# Shaping a nanobody to a plasmid maintenance killer protein

A bulky tryptophan sat on a helix of the target, the plasmid maintenance system killer protein from endosymbiont GvMRE of Glomus versiforme, with glutamates and phenylalanines further along the same stretch. A nanobody was designed against this surface. Every structure and binding outcome described here was computed, not measured.

Target sequence, possibly a single domain: MTAKKLFKDKDTEKVWNRIFVKKWSPSLQKKAWEEMTTLFAFAANLNQLKTIFGTDLEKLKGRRQGQHSIRVNDQFRLCFIWETGKVYQVELVDYHKERK

Starting nanobody: QVQLQESGGGLVQAGGSLRLSCTYSGQTSDGPVKGWFRQAPGKERETVATIANFNGRTQYADAVKGRFTISRDNAKDTVYLEMNSLKPEDTAVYYCASITLTGDFTQYYNWGQGTQVTVSS

In silico complex, binder last:
């Protein structure tokens, strides 16, 4: 593994940089940006993340074992790795497509 | 120049109530997290309550849950701390803060000057 990246893909990075991504609705992108901002602000302590996000934060299993997710809406989540007060590999994911 | 202005501290009897206010301006008004912190003599500064600016999510220290309420008025760039059922253990200097992110996503705290809250038994 070469270097840990903050964003898993370019589309999520565009959302963070407020560059419009045509495949996603404007409301989804705004909400995802707000949740990312909150995630980064509380990232130093996992217990703070659990408190601020409550049941919207989940530790993932299976093929995403080692990741967490934050619910953005009924269909989309922000998935990420948390390690030692840092967040990596942030990805806006269509969770309905991930259902298996 | 002052970017955070606190008010509302004072002396109150145990069981009483107090409301703190913090007005934010400039860069501190845009930060993603606002909060109240406190420091009693001989102790480290601790989190009391925080509120996420964009989505309104709140966090409270266990010692104040059910007694304190953080809220905001975005039109006035003001964050409040309603303190009810006050105890002598709540005696401390209370600080408001705006938590912003640096370019490397490290948290940076902008602190107010603090306001004394003294709860007499």
């Amino acid at each position: 593994m070469t270097a840990k990246k903050l964003f898993k893909d370019k589309d999520t990075e565009k959302v963070w940089n407020r560059i419009f991504v045509k495949k996603w609705s404007p409301s989804l992108q705004k909400k995802a940006w707000e949740e990312m901002t909150t995630l980064f602000a509380f990232a130093a302590n996992l217990n703070q993340l659990k408190t601020i996000f409550g049941t919207d934060l989940e530790k993932l299993k299976g093929r995403r074992q080692g990741q967490h997710s934050i619910r953005v809406n009924d269909q989309f989540r922000l998935c990420f790795i948390w390690e030692t007060g840092k967040v990596y590999q942030v990805e806006l994911v269509d969770y309905h497509k991930e259902r298996k | 120049q002052v970017q955070l202005q606190e008010s509302g501290g004072g002396l109150v009897q145990a069981g009483g109530s107090l409301r703190l206010s913090c007005t934010y301006s400039g860069q501190t008004s845009d930060g993603p997290v606002k909060g109240w912190f406190r420091q009693a003599p001989g102790k480290e500064r601790e989190t009391v309550a925080t509120i996420a600016n964009f989505n309104g999510r709140t966090q409270y220290a266990d010692a104040v849950k059910g007694r304190f309420t953080i809220s905001r008025d975005n039109a006035k760039d003001t964050v409040y701390l309603e303190m009810n059922s006050l105890k002598p253990e709540d005696t401390a200097v209370y600080y408001c803060a705006s938590i912003t992110l640096t370019g490397d996503f490290t948290q940076y705290y902008n602190w107010g000057q603090g306001t004394q809250v003294t709860v007499s038994s």

Residues are numbered sequentially along each chain, not by an antibody scheme. Each mutant was made from, and compared with, the best design so far, called the parent.

## CDR1 and CDR2 along the target's helices

The first mutant, V33→A, shortened a CDR1 valine that lay against target F42. In the model, this left the binder about as sticky toward the target as before, and the parent stayed. Alanine still touched F42, so the valine's extra methyl groups seemed dispensable. Nearby, binder N55 and R57 lost their bonds to target E35, while CDR2 gained contacts with target I52 and Q48.

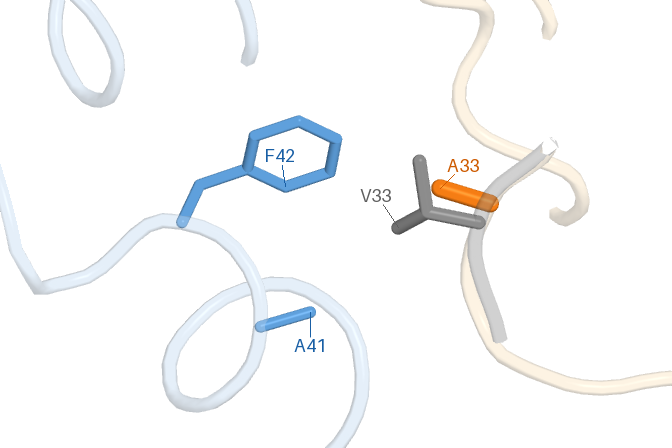
V33→A beside target A41 and F42, with the old side chain gray, the new one orange and target residues blue. In every panel, a dashed line is a polar contact in that particular model; the discussion ignores those that don't recur across predictions.

R57→E reversed the charge of a CDR2 arginine that formed salt bridges with target E35 and D56 and rested against I52 and F53. Predicted affinity fell sharply, and the change was dropped. The mutant could not be placed reliably on the target, plausibly because a negative charge now faced acidic residues.

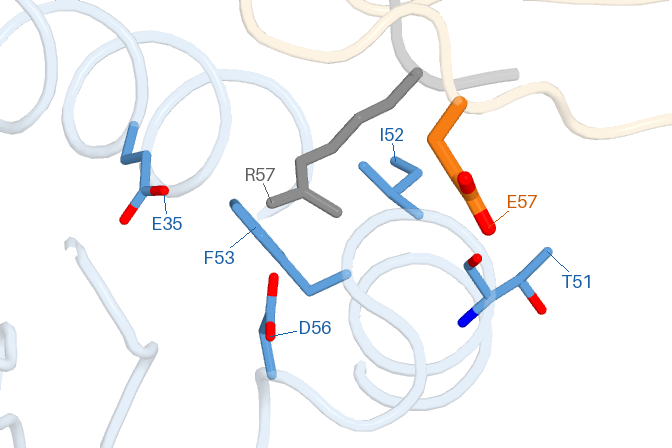
R57→E among target E35, I52, F53 and D56.

R57→Y replaced the same arginine with an aromatic ring, together with L101→I at a CDR3 leucine that touched target F40 and A41. The computed effect on binding was strongly negative, and both were discarded. No dependable binding geometry emerged. Tyrosine cannot form salt bridges, but isoleucine's different branching may also have contributed.

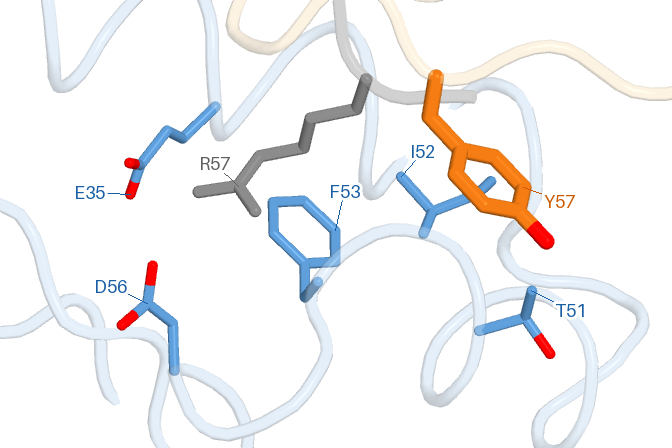
R57→Y near target E35, I52, F53 and D56.

F54→L removed a CDR2 ring that lay across target W33, E34 and T37. The mutant was predicted to be less sticky and was set aside. Its position on the target was uncertain, but leucine may have been a poor substitute for a broad, flat face beside the tryptophan.

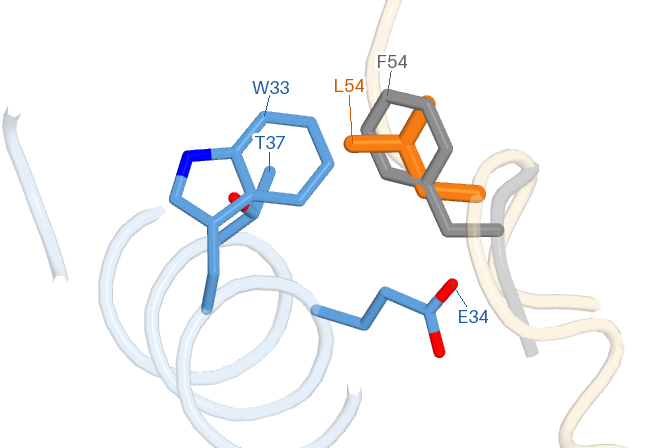
F54→L beside target W33, E34 and T37.

R57→M put a long, uncharged side chain in place of the arginine that paired with target E35 and D56. Expected affinity was greatly reduced, so arginine stayed. Again the complex had no trustworthy arrangement. Methionine could in principle have covered target I52 and F53, so this result, with the other changes at 57, suggested that the positive charge mattered.

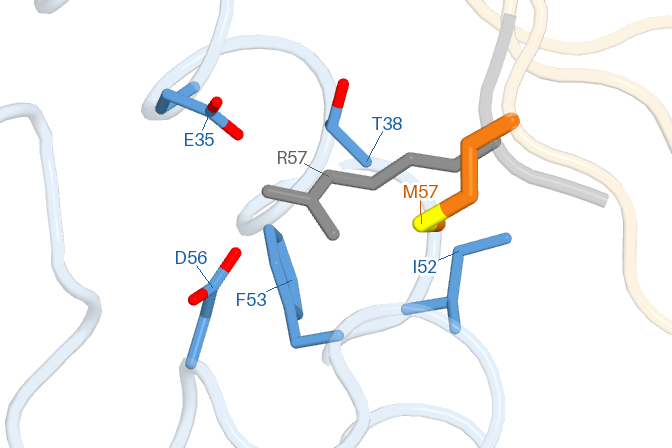
R57→M, laid onto the parent's pose, near target E35, T38, I52, F53 and D56.

T50→F enlarged a CDR2 threonine that touched target F42. The modelled effect on binding was positive, and this mutant became the parent. The new ring also met F42, and binder Q59 gained a hydrogen bond to the backbone of target Q48. A large nonpolar side chain probably covered the target's phenylalanine better than a small polar one.

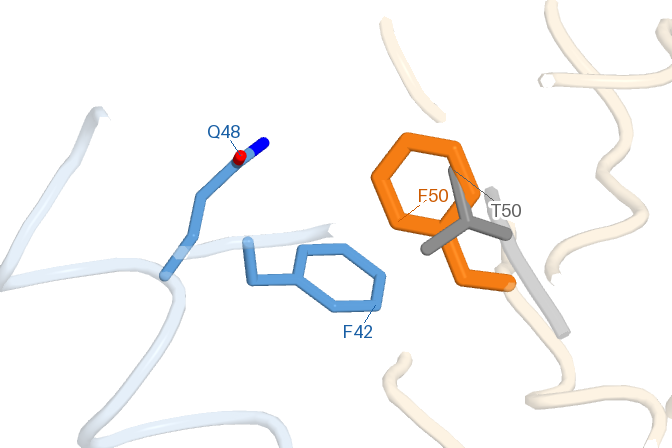
T50→F near target F42 and Q48.

## CDR3 and the neighbouring loops

L101→M exchanged the branched leucine against target F40 and A41 for a flexible chain. It made the binder less sticky in the prediction and was not kept. Methionine reached the same residues, and binder P32 gained contact with target T37, so the contacts did not explain the decline.

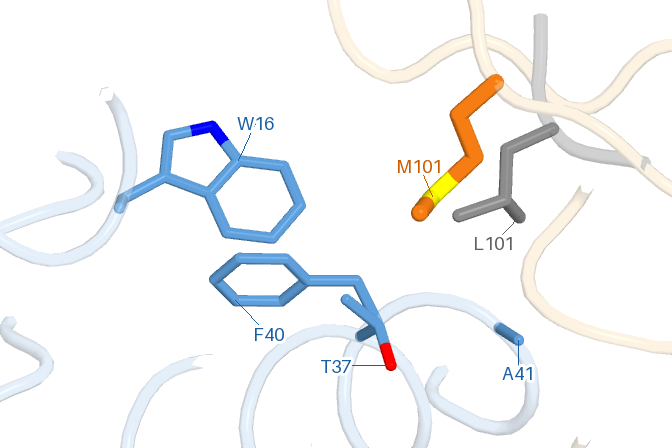
L101→M near target W16, T37, F40 and A41.

D104→G removed a CDR3 aspartate that had no lasting contact with the target. Predicted affinity was essentially unchanged, and the parent was retained. Glycine made no steady contact either, consistent with a position outside the interface.

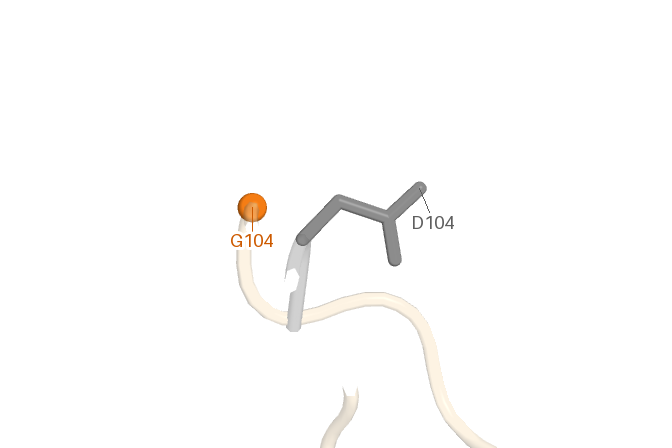
D104→G, with no target residue close enough to be drawn.

F54→V shrank the side chain against target W33, E34 and T37, while F105→W enlarged a CDR3 ring nestled against target L6, W16 and F40. Their joint effect on computed binding was strongly negative, and neither was adopted. The mutant could not be docked with confidence. Lost coverage at 54, crowding at 105, or both could have been responsible.

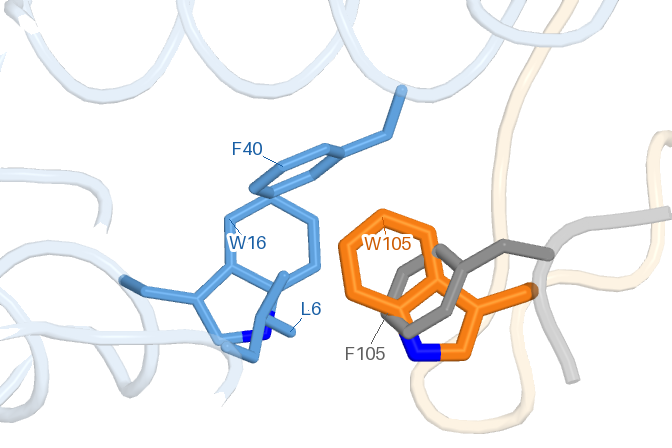
F105→W beside target L6, W16 and F40.

## The edges of the central helix

N55→T altered a CDR2 asparagine that touched target E35 and hydrogen-bonded to both E35 and T38. The modelled binder became stickier, and this mutant was the new parent. Threonine kept the bond to T38, gave up the one to E35, and lay against both E34 and E35. Its methyl group may have suited the nonpolar stems of those glutamates well enough to outweigh the lost bond.

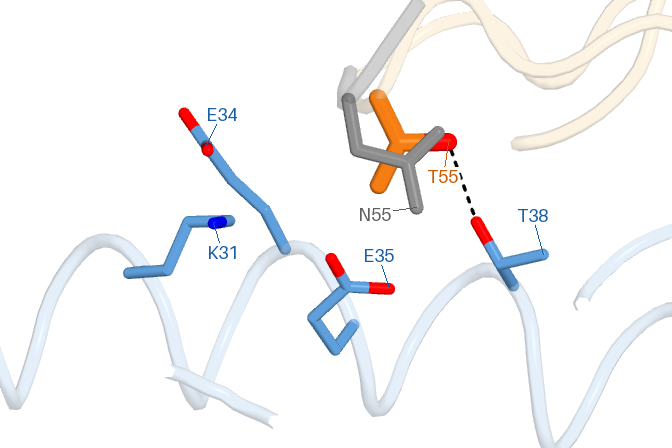
N55→T near target K31, E34, E35 and T38.

P32→L replaced a CDR1 proline that by now touched target T37 and A41. Predicted affinity improved, and the change was carried forward. Leucine met the same residues, while binder L101 lost contact with A41. The longer side chain perhaps covered this shallow patch more fully, although removing proline could also have relaxed the loop.

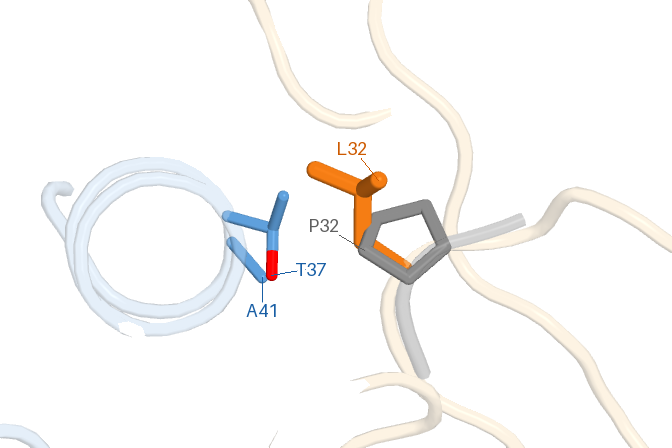
P32→L beside target T37 and A41.

F50→T restored threonine opposite target F42, and L101→F put a ring in place of the leucine on target F40. The expected effect on binding was negative, so the parent stood. Threonine only grazed F42, and F101 touched A41 instead of F40, although binder Q59 picked up a backbone hydrogen bond to target Q48. Losing the ring at 50 probably hurt, given its earlier benefit, but the share owed to F101 was unknown.

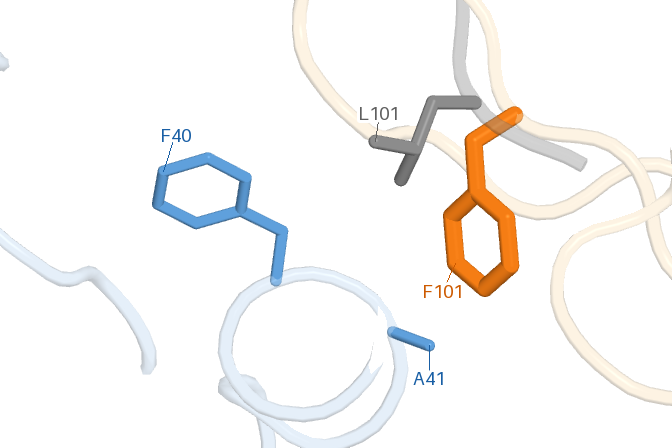
L101→F near target F40 and A41.

## The tryptophan patch and CDR1

F54→S stripped the ring from target W33, E34 and T37, and came with T58→R at a CDR2 residue that just brushed target I52. The pair made the binder far less sticky in the model and was rejected. Serine touched E34 and hydrogen-bonded to T37 but no longer reached W33. Binder T55 lost its bond to target T38, and R58 found no steady partner. Uncovering W33 was a likely cost, though the changes were not separated.

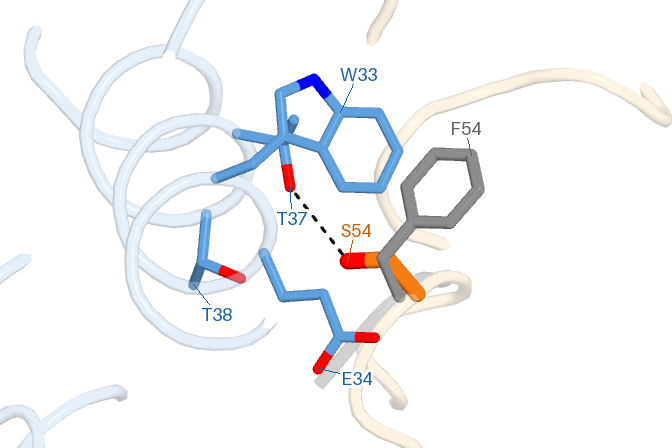
F54→S near target W33, E34, T37 and T38.

V33→A again trimmed the valine on target F42, this time alongside F54→Y, which added a hydroxyl to the ring on target W33, E34 and T37. Computed affinity improved, and this mutant became the parent. Both residues kept their partners, so the contacts offered no explanation, and neither change could be credited alone.

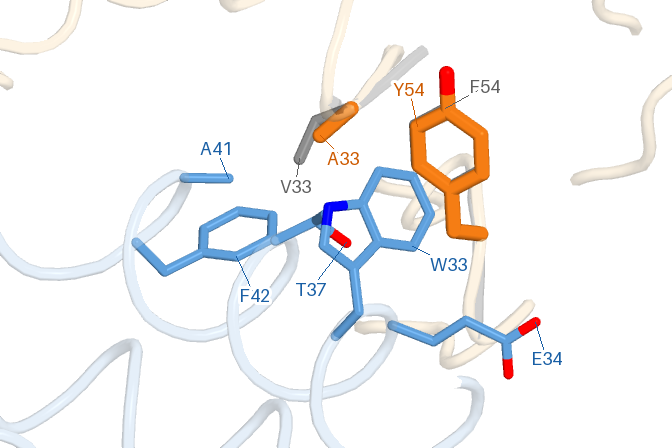
F54→Y and V33→A along target W33, E34, T37, A41 and F42.

T28→I made a CDR1 residue with no regular target contact more hydrophobic. The predicted effect on binding was neutral, and threonine stayed. Isoleucine also remained clear of the target, presumably leaving it nothing to bury against.

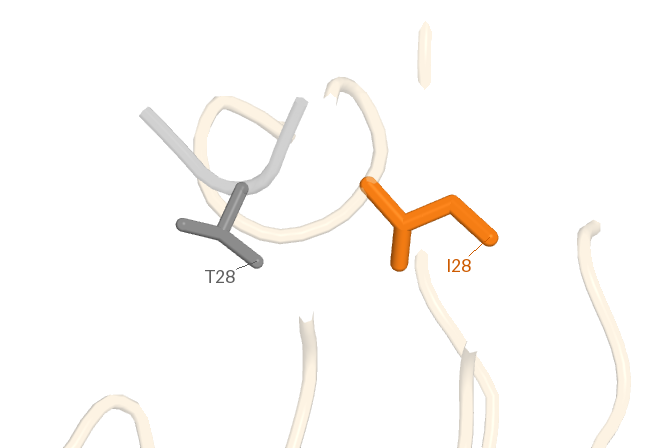
T28→I, with no target residue close enough to be drawn.

Y54→F took the hydroxyl back off the ring lying on target W33, E34 and T37. The modelled binder was about equally sticky, and the parent kept its tyrosine. Phenylalanine made the same contacts, suggesting that the ring mattered more than the hydroxyl. The earlier paired gain may therefore have owed something to A33, although V33→A alone had been neutral in the starting design.

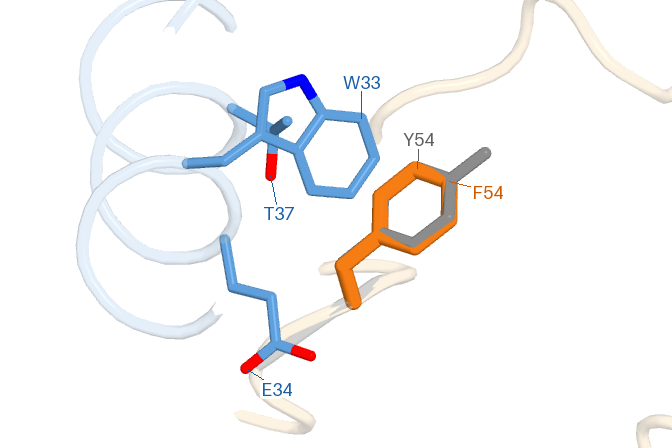
Y54→F beside target W33, E34 and T37.

## The assembled interface

The best design carried P32→L, V33→A, T50→F, F54→Y and N55→T. It was predicted to bind far better than the starting nanobody, with a confidently modelled interface.

Final nanobody: QVQLQESGGGLVQAGGSLRLSCTYSGQTSDGLAKGWFRQAPGKERETVAFIANYTGRTQYADAVKGRFTISRDNAKDTVYLEMNSLKPEDTAVYYCASITLTGDFTQYYNWGQGTQVTVSS

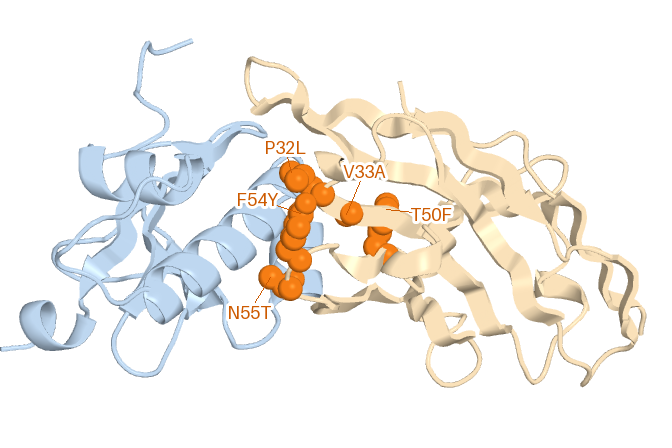
The whole final complex, with the target pale blue, the binder pale orange and side chains that differ from the start as orange spheres.

The predictions favored a binder that covered the target's nonpolar patches and answered its acidic residues with a positive charge. In CDR2, that meant arginine at 57 for target E35 and D56, phenylalanine at 50 for target F42, and phenylalanine or tyrosine at 54 for target W33. Threonine at 55 combined a hydrogen bond to target T38 with close contact along E34 and E35.

In CDR1, the models preferred leucine at 32 over target T37 and A41, with alanine sufficient at 33. In CDR3, L101 and F105 covered target F40, with F105 also reaching L6 and W16. Binder T106 and Q107, never varied, hydrogen-bonded to target K86 and the F40 backbone, respectively.

The predictions argued against acidic or neutral replacements at 57, nonaromatic side chains at 54, and methionine at 101. Isoleucine or phenylalanine at 101, tryptophan at 105 and arginine at 58 appeared only in unfavorable pairs, so their own effects remained uncertain. The changes at 28 and 104, away from the target, brought no predicted gain.